A nanobody against an RWD domain-containing protein from Treponema parvum

A leucine in a loop of the target, just past the end of a strand, sits at the center of this site. On one side lie strands carrying a mix of charged and nonpolar side chains, and on the other lies a helical stretch bearing a lysine. The target is an RWD domain-containing protein from Treponema parvum, possibly just one domain of it, and the binder is a nanobody of 121 residues. All structures and binding outcomes here are computational predictions, and none has been measured by experiment.

Target sequence: MEILELRQIKRTQEELYYRRKFSAEAAVSVPNSTLELPILFTIETGPLGNKEVEITFLKAPDYPLIPIKNALSQMILTMDSEGKLP

Starting nanobody: QVQLVESGGGLVQAGGSLRLSCAASGFTSPISIARWYRQAPGKEREWVAAIEIGDGNTYYADSVKGRFTISRDNAKNTVYLQMNSLKPEDTAVYYCNVEESISWFTSKQYWGQGTQVTVSA

Computed backbone of the complex, before any changes:
Amino acid sequence: MEILELRQIKRTQEELYYRRKFSAEAAVSVPNSTLELPILFTIETGPLGNKEVEITFLKAPDYPLIPIKNALSQMILTMDSEGKLP
Amino acid sequence: QVQLVESGGGLVQAGGSLRLSCAASGFTSPISIARWYRQAPGKEREWVAAIEIGDGNTYYADSVKGRFTISRDNAKNTVYLQMNSLKPEDTAVYYCNVEESISWFTSKQYWGQGTQVTVSA
């Protein structure tokens, strides 16, 4: 399983500086298929500057949730650190 | 014991309306999102709509936008699908799906048994 891409990333709400909410389309490669998953994600910055990502799937993925959420979280955090999120 | 019970299906003429309900019980963690799916005979299951339980934001498949409305009553742990201007193409078994948020990275999905909707021409 591999996260291929996050597309159409948009900020969906005005949030406090420590909580940002987005929508996106995730392309995910799984055995014998590619999943196109509309997602919502929230990046929350804790008091020590640590960031956490909560991911919600608009459509239930046909793949185990824990591995796919972990992989998406890593990509999102990397993109955030590189300034690639709106 | 976790349960999702759909109700409100039936036979209706084209142009008519139905309201589906999905009553949830037995959950020990918050439900984060609820969804409706449908499956017509010989076809793959199709996503219809979703609602975020916390803030009430709603999302729809293009085929039902403007005709169907998803809503929730958090006090009753119930999700609804109001279906207006029904077409024969809407004939299907409708399934409720919810996601229980166990922890930051852990969630679990549950499916109801389905309720039949039949729209006659």
């Amino acid at each position: 399983m591999e996260i291929l891409e996050l597309r159409q990333i948009k900020r969906t709400q005005e949030e406090l500086y420590y909580r940002r909410k987005f929508s996106a389309e995730a392309a995910v490669s799984v055995p014998n298929s590619t999943l196109e998953l509309p997602i919502l994600f929230t990046i929350e910055t804790g008091p020590l500057g640590n960031k956490e990502v909560e991911i919600t799937f608009l459509k239930a993925p046909d793949y185990p949730l824990i591995p796919i959420k972990n992989a998406l979280s890593q990509m999102i955090l990397t993109m955030d650190s590189e300034g690639k999120l709106p | 014991q976790v349960q999702l019970v759909e109700s409100g299906g039936g036979l209706v003429q084209a142009g008519g309306s139905l309201r589906l309900s999905c009553a949830a019980s037995g959950f020990t963690s918050p439900i984060s999102i609820a969804r409706w799916y449908r499956q017509a005979p010989g076809k793959e299951r199709e996503w219809v709509a979703a609602i975020e339980i916390g803030d009430g934001n709603t999302y729809y498949a293009d085929s039902v936008k403007g005709r169907f409305t998803i809503s929730r009553d958090n006090a009753k742990n119930t999700v609804y699908l109001q279906m207006n201007s029904l077409k024969p193409e809407d004939t299907a078994v409708y399934y409720c799906n919810v996601e229980e948020s166990i922890s930051w990275f852990t969630s679990k999905q549950y499916w109801g048994q389905g309720t039949q909707v039949t729209v006659s021409a």

Numbering runs sequentially along each chain and follows no antibody scheme. In the starting model, the binder's Ile33, Arg35, Trp47 and Tyr59 gather around that central leucine, the target's Leu58. CDR2 faces the target's Lys21, while CDR3 spans a strand and the helix holding the target's Lys69. Each step is compared with the current lead, which at the outset is the starting nanobody.

Arg35 to Asn in the binder is expected to lower affinity for the target. This CDR1 arginine hydrogen-bonds to the backbone of the target's Phe57 and Leu58 and lies against Ala60. With asparagine, the model cannot place the binder with confidence. Asparagine can also donate hydrogen bonds, but it is probably too short to reach the same backbone atoms. The substitution is dropped.

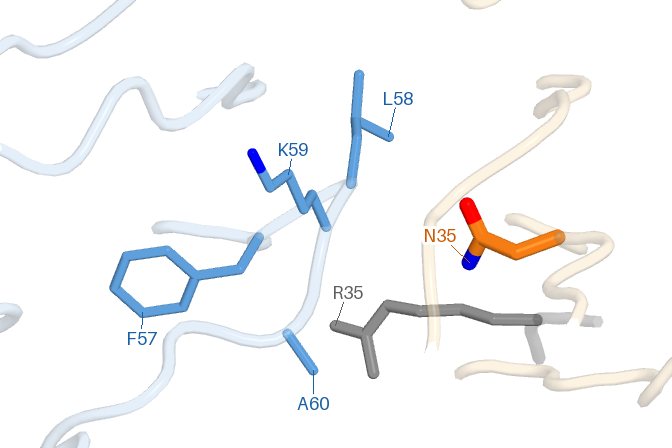
Arg35 to Asn beside the target's Phe57, Leu58, Lys59 and Ala60, with the old side chain in gray, the new one in orange and target residues in blue. The close-ups each come from a single predicted structure, whose polar contacts are dashed; the discussion ignores those that don't recur across predictions.

Introduce Glu52 to Ala in the binder's CDR2 and the prediction is a decline in binding. The glutamate forms a salt bridge with the target's Lys21 and rests against Leu40. Alanine has neither the charge nor the length for this, which may be why no reliable pose emerges. Glu52 stays.

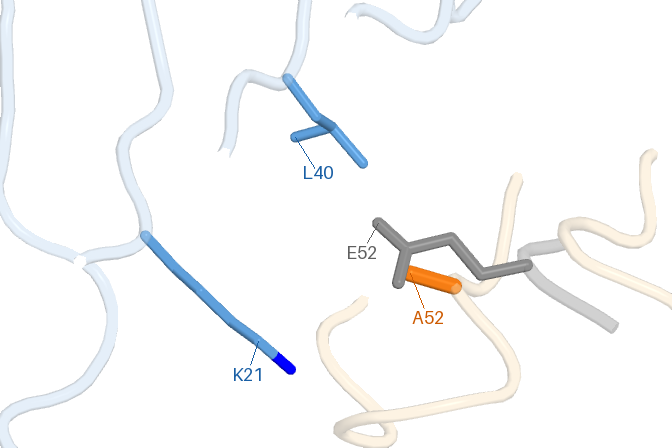
The binder's Glu52 to Ala, with the target's Lys21 and Leu40.

The complex formed with the binder bearing Phe105 to Ser is predicted to be about as tight as with the current lead. This CDR3 phenylalanine only brushes the target's Val53, Ile66, Lys69, Asn70 and Ser73, and serine retains just a faint touch on Ile66. A ring so loosely seated seems to contribute little in this design. The lead keeps Phe105.

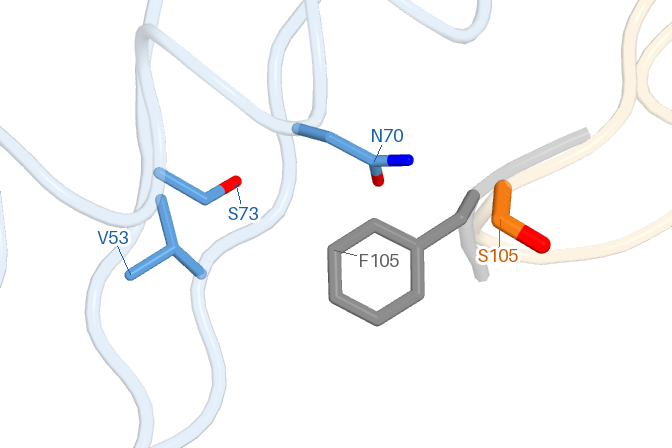
Phe105 to Ser, with the target's Val53, Asn70 and Ser73.

Trp104 to Ser in the binder is expected to leave affinity largely intact. The tryptophan, also in CDR3, lies across the target's strand residues Glu52, Val53 and Glu54, whereas serine makes no lasting contact. Covering a stretch dominated by glutamates with a large aromatic ring apparently earns little. The lead is unchanged.

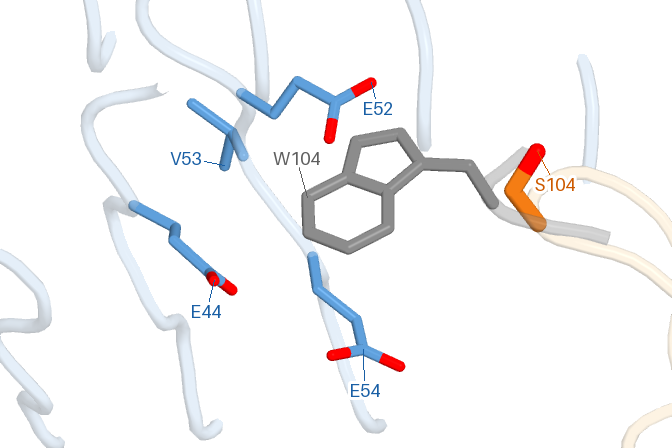
Trp104 to Ser, with the target's Glu44, Glu52, Val53 and Glu54.

Introduce Ser107 to Arg and the modeled result is weaker binding. The CDR3 serine hydrogen-bonds to the target's Lys69, which also forms a salt bridge with the binder's Glu99. The arginine variant has no dependable pose. A plausible cause is repulsion from placing a second positive charge beside the lysine. Ser107 is retained.

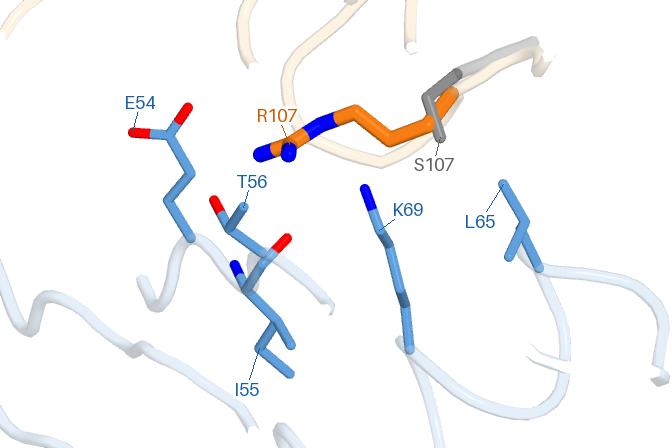
Ser107 to Arg, laid onto the earlier design's pose, with the target's Glu54, Ile55, Thr56, Leu65 and Lys69.

With the binder bearing both Arg35 to Phe and Glu52 to Leu, the predicted complex is looser than with the current lead. Nonpolar side chains cannot reproduce the arginine's hydrogen bonds to the target's Phe57 and Leu58 or the glutamate's salt bridge to Lys21, and the binder's placement becomes uncertain. Either loss could be responsible, and neither substitution is kept.

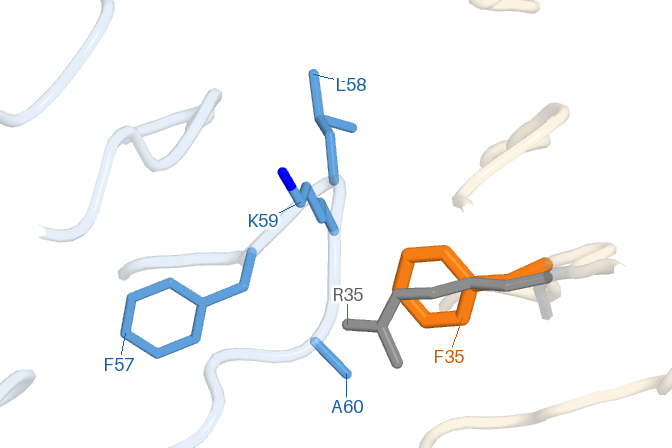
Arg35 to Phe from the pair with Glu52 to Leu, beside the target's Phe57, Leu58, Lys59 and Ala60.

Arg35 to Phe together with Phe105 to Met is expected to lower affinity. The model again fails to settle on a pose. Since the binder's position 105 has only glancing contacts and tolerates serine, suspicion falls on the loss of Arg35's hydrogen bonds to the target backbone, though this pair does not isolate it. Both substitutions are set aside.

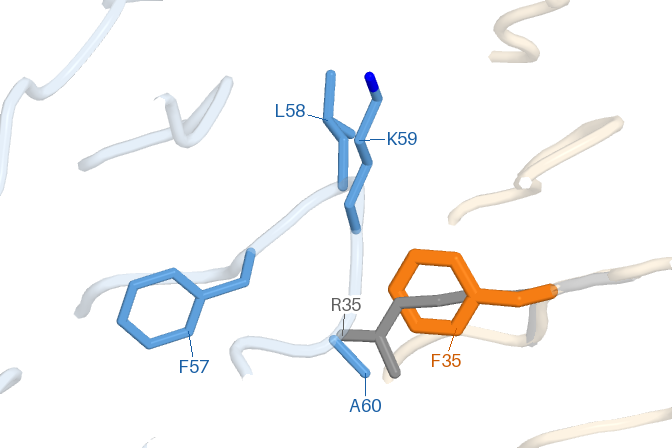
Arg35 to Phe from the pair with Phe105 to Met, laid onto the earlier design's pose, with the target's Phe57, Leu58, Lys59 and Ala60.

Introduce Ser107 to Tyr and the prediction is no real shift in binding. The serine's hydrogen bond to the target's Lys69 gives way to packing of the ring against Leu65 and Lys69, apparently an even trade. There is room here for a large neutral side chain, which suggests that arginine's problem is charge more than size. The lead keeps its serine.

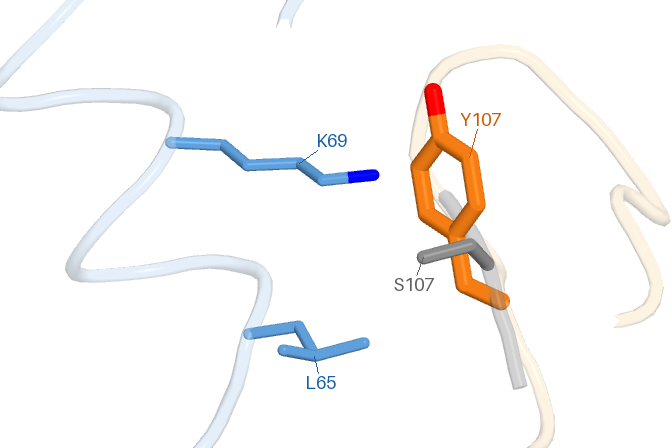
Ser107 to Tyr, with the target's Leu65 and Lys69.

The complex with the binder bearing Glu52 to Trp and Tyr59 to Ile is likely looser than with the current lead, according to the model. In the lead, these CDR2 residues both contact the target's Leu40, with the glutamate also pairing with Lys21 and the tyrosine covering Leu58. The variant cannot be positioned reliably. Losing the salt bridge would fit the alanine result, but the bulk of tryptophan or the missing ring at 59 could also matter. Neither is adopted.

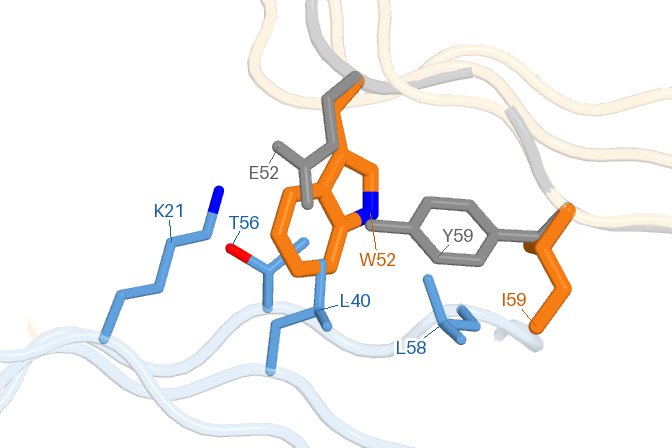
The binder's Glu52 to Trp and Tyr59 to Ile, laid onto the earlier design's pose, with the target's Lys21, Leu40, Thr56 and Leu58.

Asp55 to Gly combined with Ser107 to Gln is expected to reduce affinity. Asp55, in CDR2, supplies another salt bridge to the target's Lys21, and Ser107 hydrogen-bonds to Lys69. No trustworthy pose remains after the change. Glycine removes the charge, while glutamine could in principle still hydrogen-bond, so the aspartate seems the likelier loss, although the two effects cannot be separated. The lead stands.

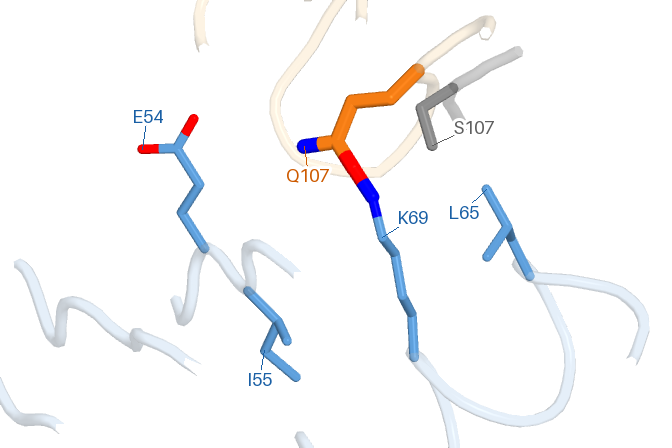
Ser107 to Gln, with the target's Glu54, Ile55, Leu65 and Lys69.

Introduce Asn57 to Ser and modeled binding stays about the same. Both side chains at this CDR2 position merely graze the target's Lys21, so exchanging one small polar group for another changes little. The substitution is not carried forward.

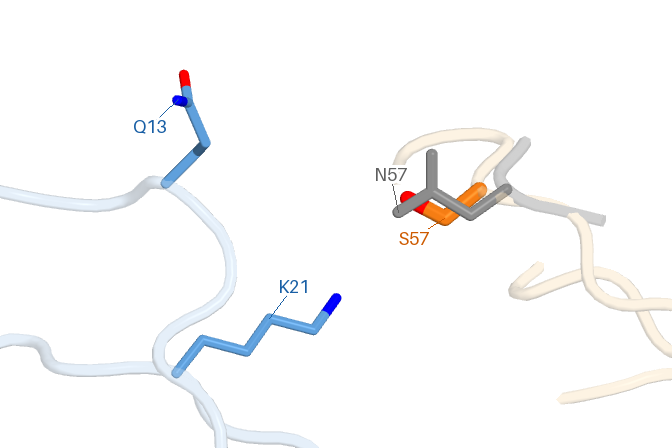
Asn57 to Ser, with the target's Gln13 and Lys21.

With the binder bearing Tyr59 to Phe and Trp104 to Gln, the predicted complex is tighter than with the current lead. Phenylalanine keeps the tyrosine's packing on the target's Leu40 and Leu58, a nonpolar patch that has no evident need for a hydroxyl. Glutamine replaces the tryptophan's contact along the strand with a hydrogen bond to the backbone of the target's Val53. The binder's Phe105 also settles against Lys69, Asn70 and Ser73 on the target helix, perhaps because CDR3 sits differently without the bulky indole. Neither substitution can be credited alone, and both enter the new lead.

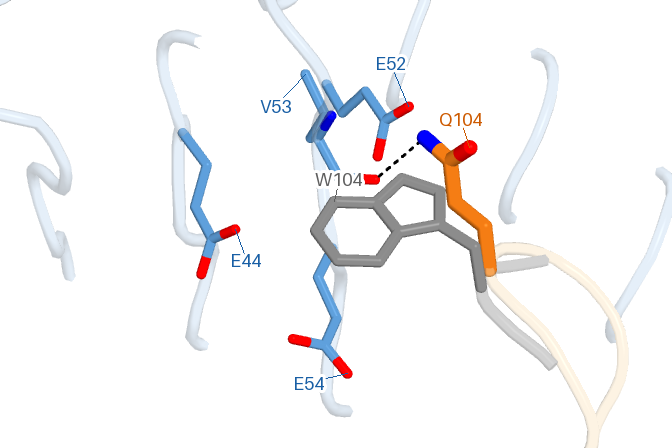
Trp104 to Gln, with the target's Glu44, Glu52, Val53 and Glu54.

Arg35 to Tyr in the binder is expected to lower affinity sharply. In the current lead, the arginine hydrogen-bonds to the backbone of the target's Phe57 and Leu58 and packs against Lys59 and Ala60. With tyrosine, the model loses confidence in the pose. A rigid ring with one hydroxyl presumably cannot match a flexible chain tipped with several hydrogen-bond donors, a reading that also fits the asparagine and phenylalanine variants. Arg35 stays.

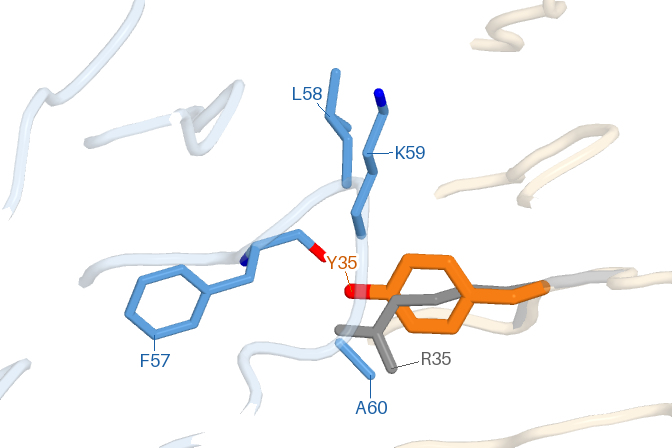
Arg35 to Tyr, laid onto the earlier design's pose, with the target's Phe57, Leu58, Lys59 and Ala60.

Introduce Gln109 to Tyr and the prediction is a decline in binding. The CDR3 glutamine rests on the target's Ala60 and Leu65, and tyrosine keeps those contacts while adding Pro61. However, the binder's Phe105 loses contact with the target's Ser73, and Ser107 loses its hydrogen bond to Lys69. The larger ring may nudge CDR3 away from the helix, costing more than it gains locally. It is not kept.

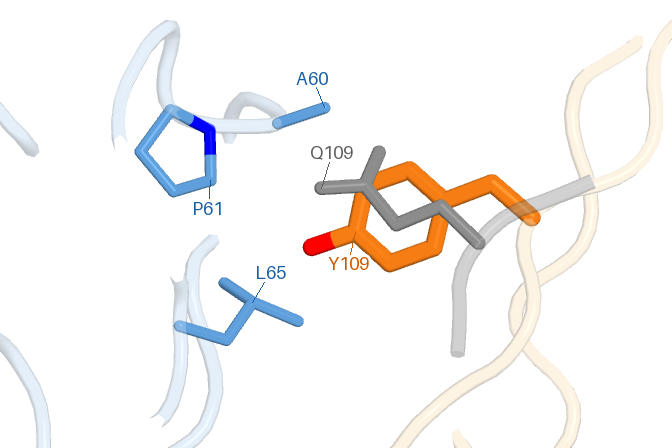
Gln109 to Tyr, with the target's Ala60, Pro61 and Leu65.

The complex with the binder bearing Asn57 to Gly is predicted to be tighter than with the current lead. The asparagine's marginal contact with the target's Lys21 disappears, but the binder's Asp55 gains a salt bridge to the target's Arg19. Since serine here made no clear difference, the benefit may come from glycine's backbone freedom or its lack of a side chain, letting CDR2 bring the aspartate within reach. Gly57 joins the lead.

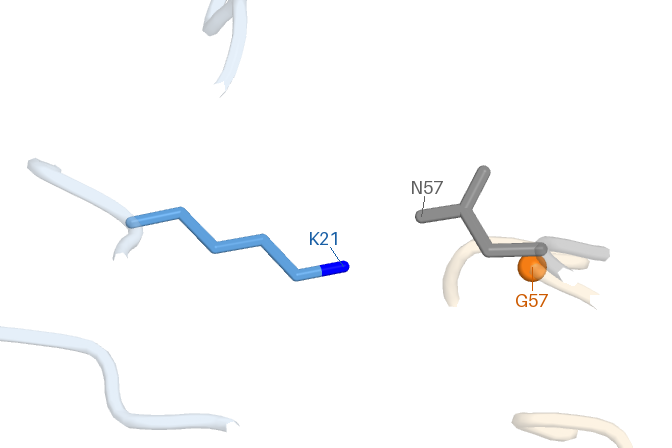
Asn57 to Gly, with the target's Lys21.

Thr106 to Asp in the binder is expected to raise affinity. The CDR3 threonine hardly reaches the target's Ile66, whereas aspartate packs against it. That contact is a poor explanation by itself, since a carboxylate is no natural partner for isoleucine. Negative charge may suit the surroundings of the target's Lys69, but Asp106 makes no modeled salt bridge. The substitution is carried forward.

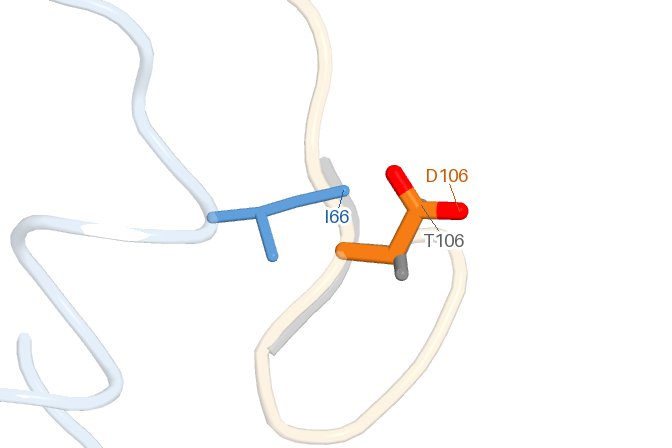
Thr106 to Asp, with the target's Ile66.

The best design overall combines Asn57 to Gly, Tyr59 to Phe, Trp104 to Gln and Thr106 to Asp. It is predicted to bind far better than the starting nanobody, and its interface is modeled with confidence.

Final nanobody: QVQLVESGGGLVQAGGSLRLSCAASGFTSPISIARWYRQAPGKEREWVAAIEIGDGGTFYADSVKGRFTISRDNAKNTVYLQMNSLKPEDTAVYYCNVEESISQFDSKQYWGQGTQVTVSA

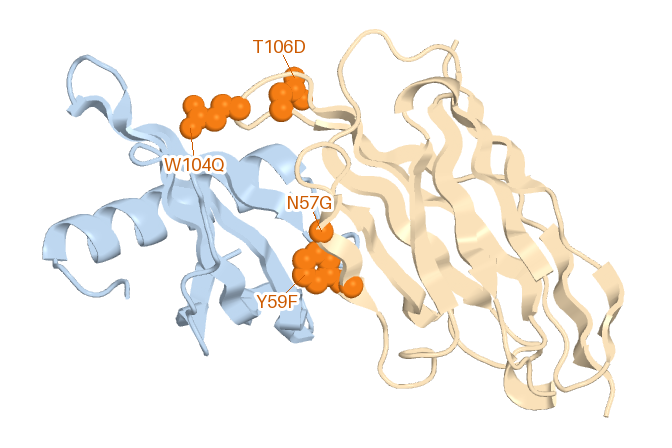
The whole final complex, with the target in pale blue, the binder in pale orange and side chains that differ from the start as orange spheres.

The predictions favor a binder that hydrogen-bonds to the target's exposed backbone from Phe57 to Ala60. Arginine at binder position 35 has the strongest support, alongside the framework residues Tyr37 and Trp47, which are never varied. Ile33 and an aromatic ring at 59 supply nonpolar cover for the target's Leu58, with the ring extending to Leu40. The target's Lys21 and Arg19 are best met by the acidic side chains at binder positions 52 and 55, helped by glycine at 57.

In CDR3, the models favor glutamine at 104, seen together with Phe59, to reach the backbone of the target's Val53, along with Phe105 against the helix and aspartate at 106. The target's Lys69 is served by the binder's Glu99 and a neutral residue at 107, either serine or tyrosine. The predictions argue against replacing the binder's Arg35, stripping negative charge from CDR2, placing arginine at 107, or adding a bulky ring at 109 at the expense of contacts with the helix.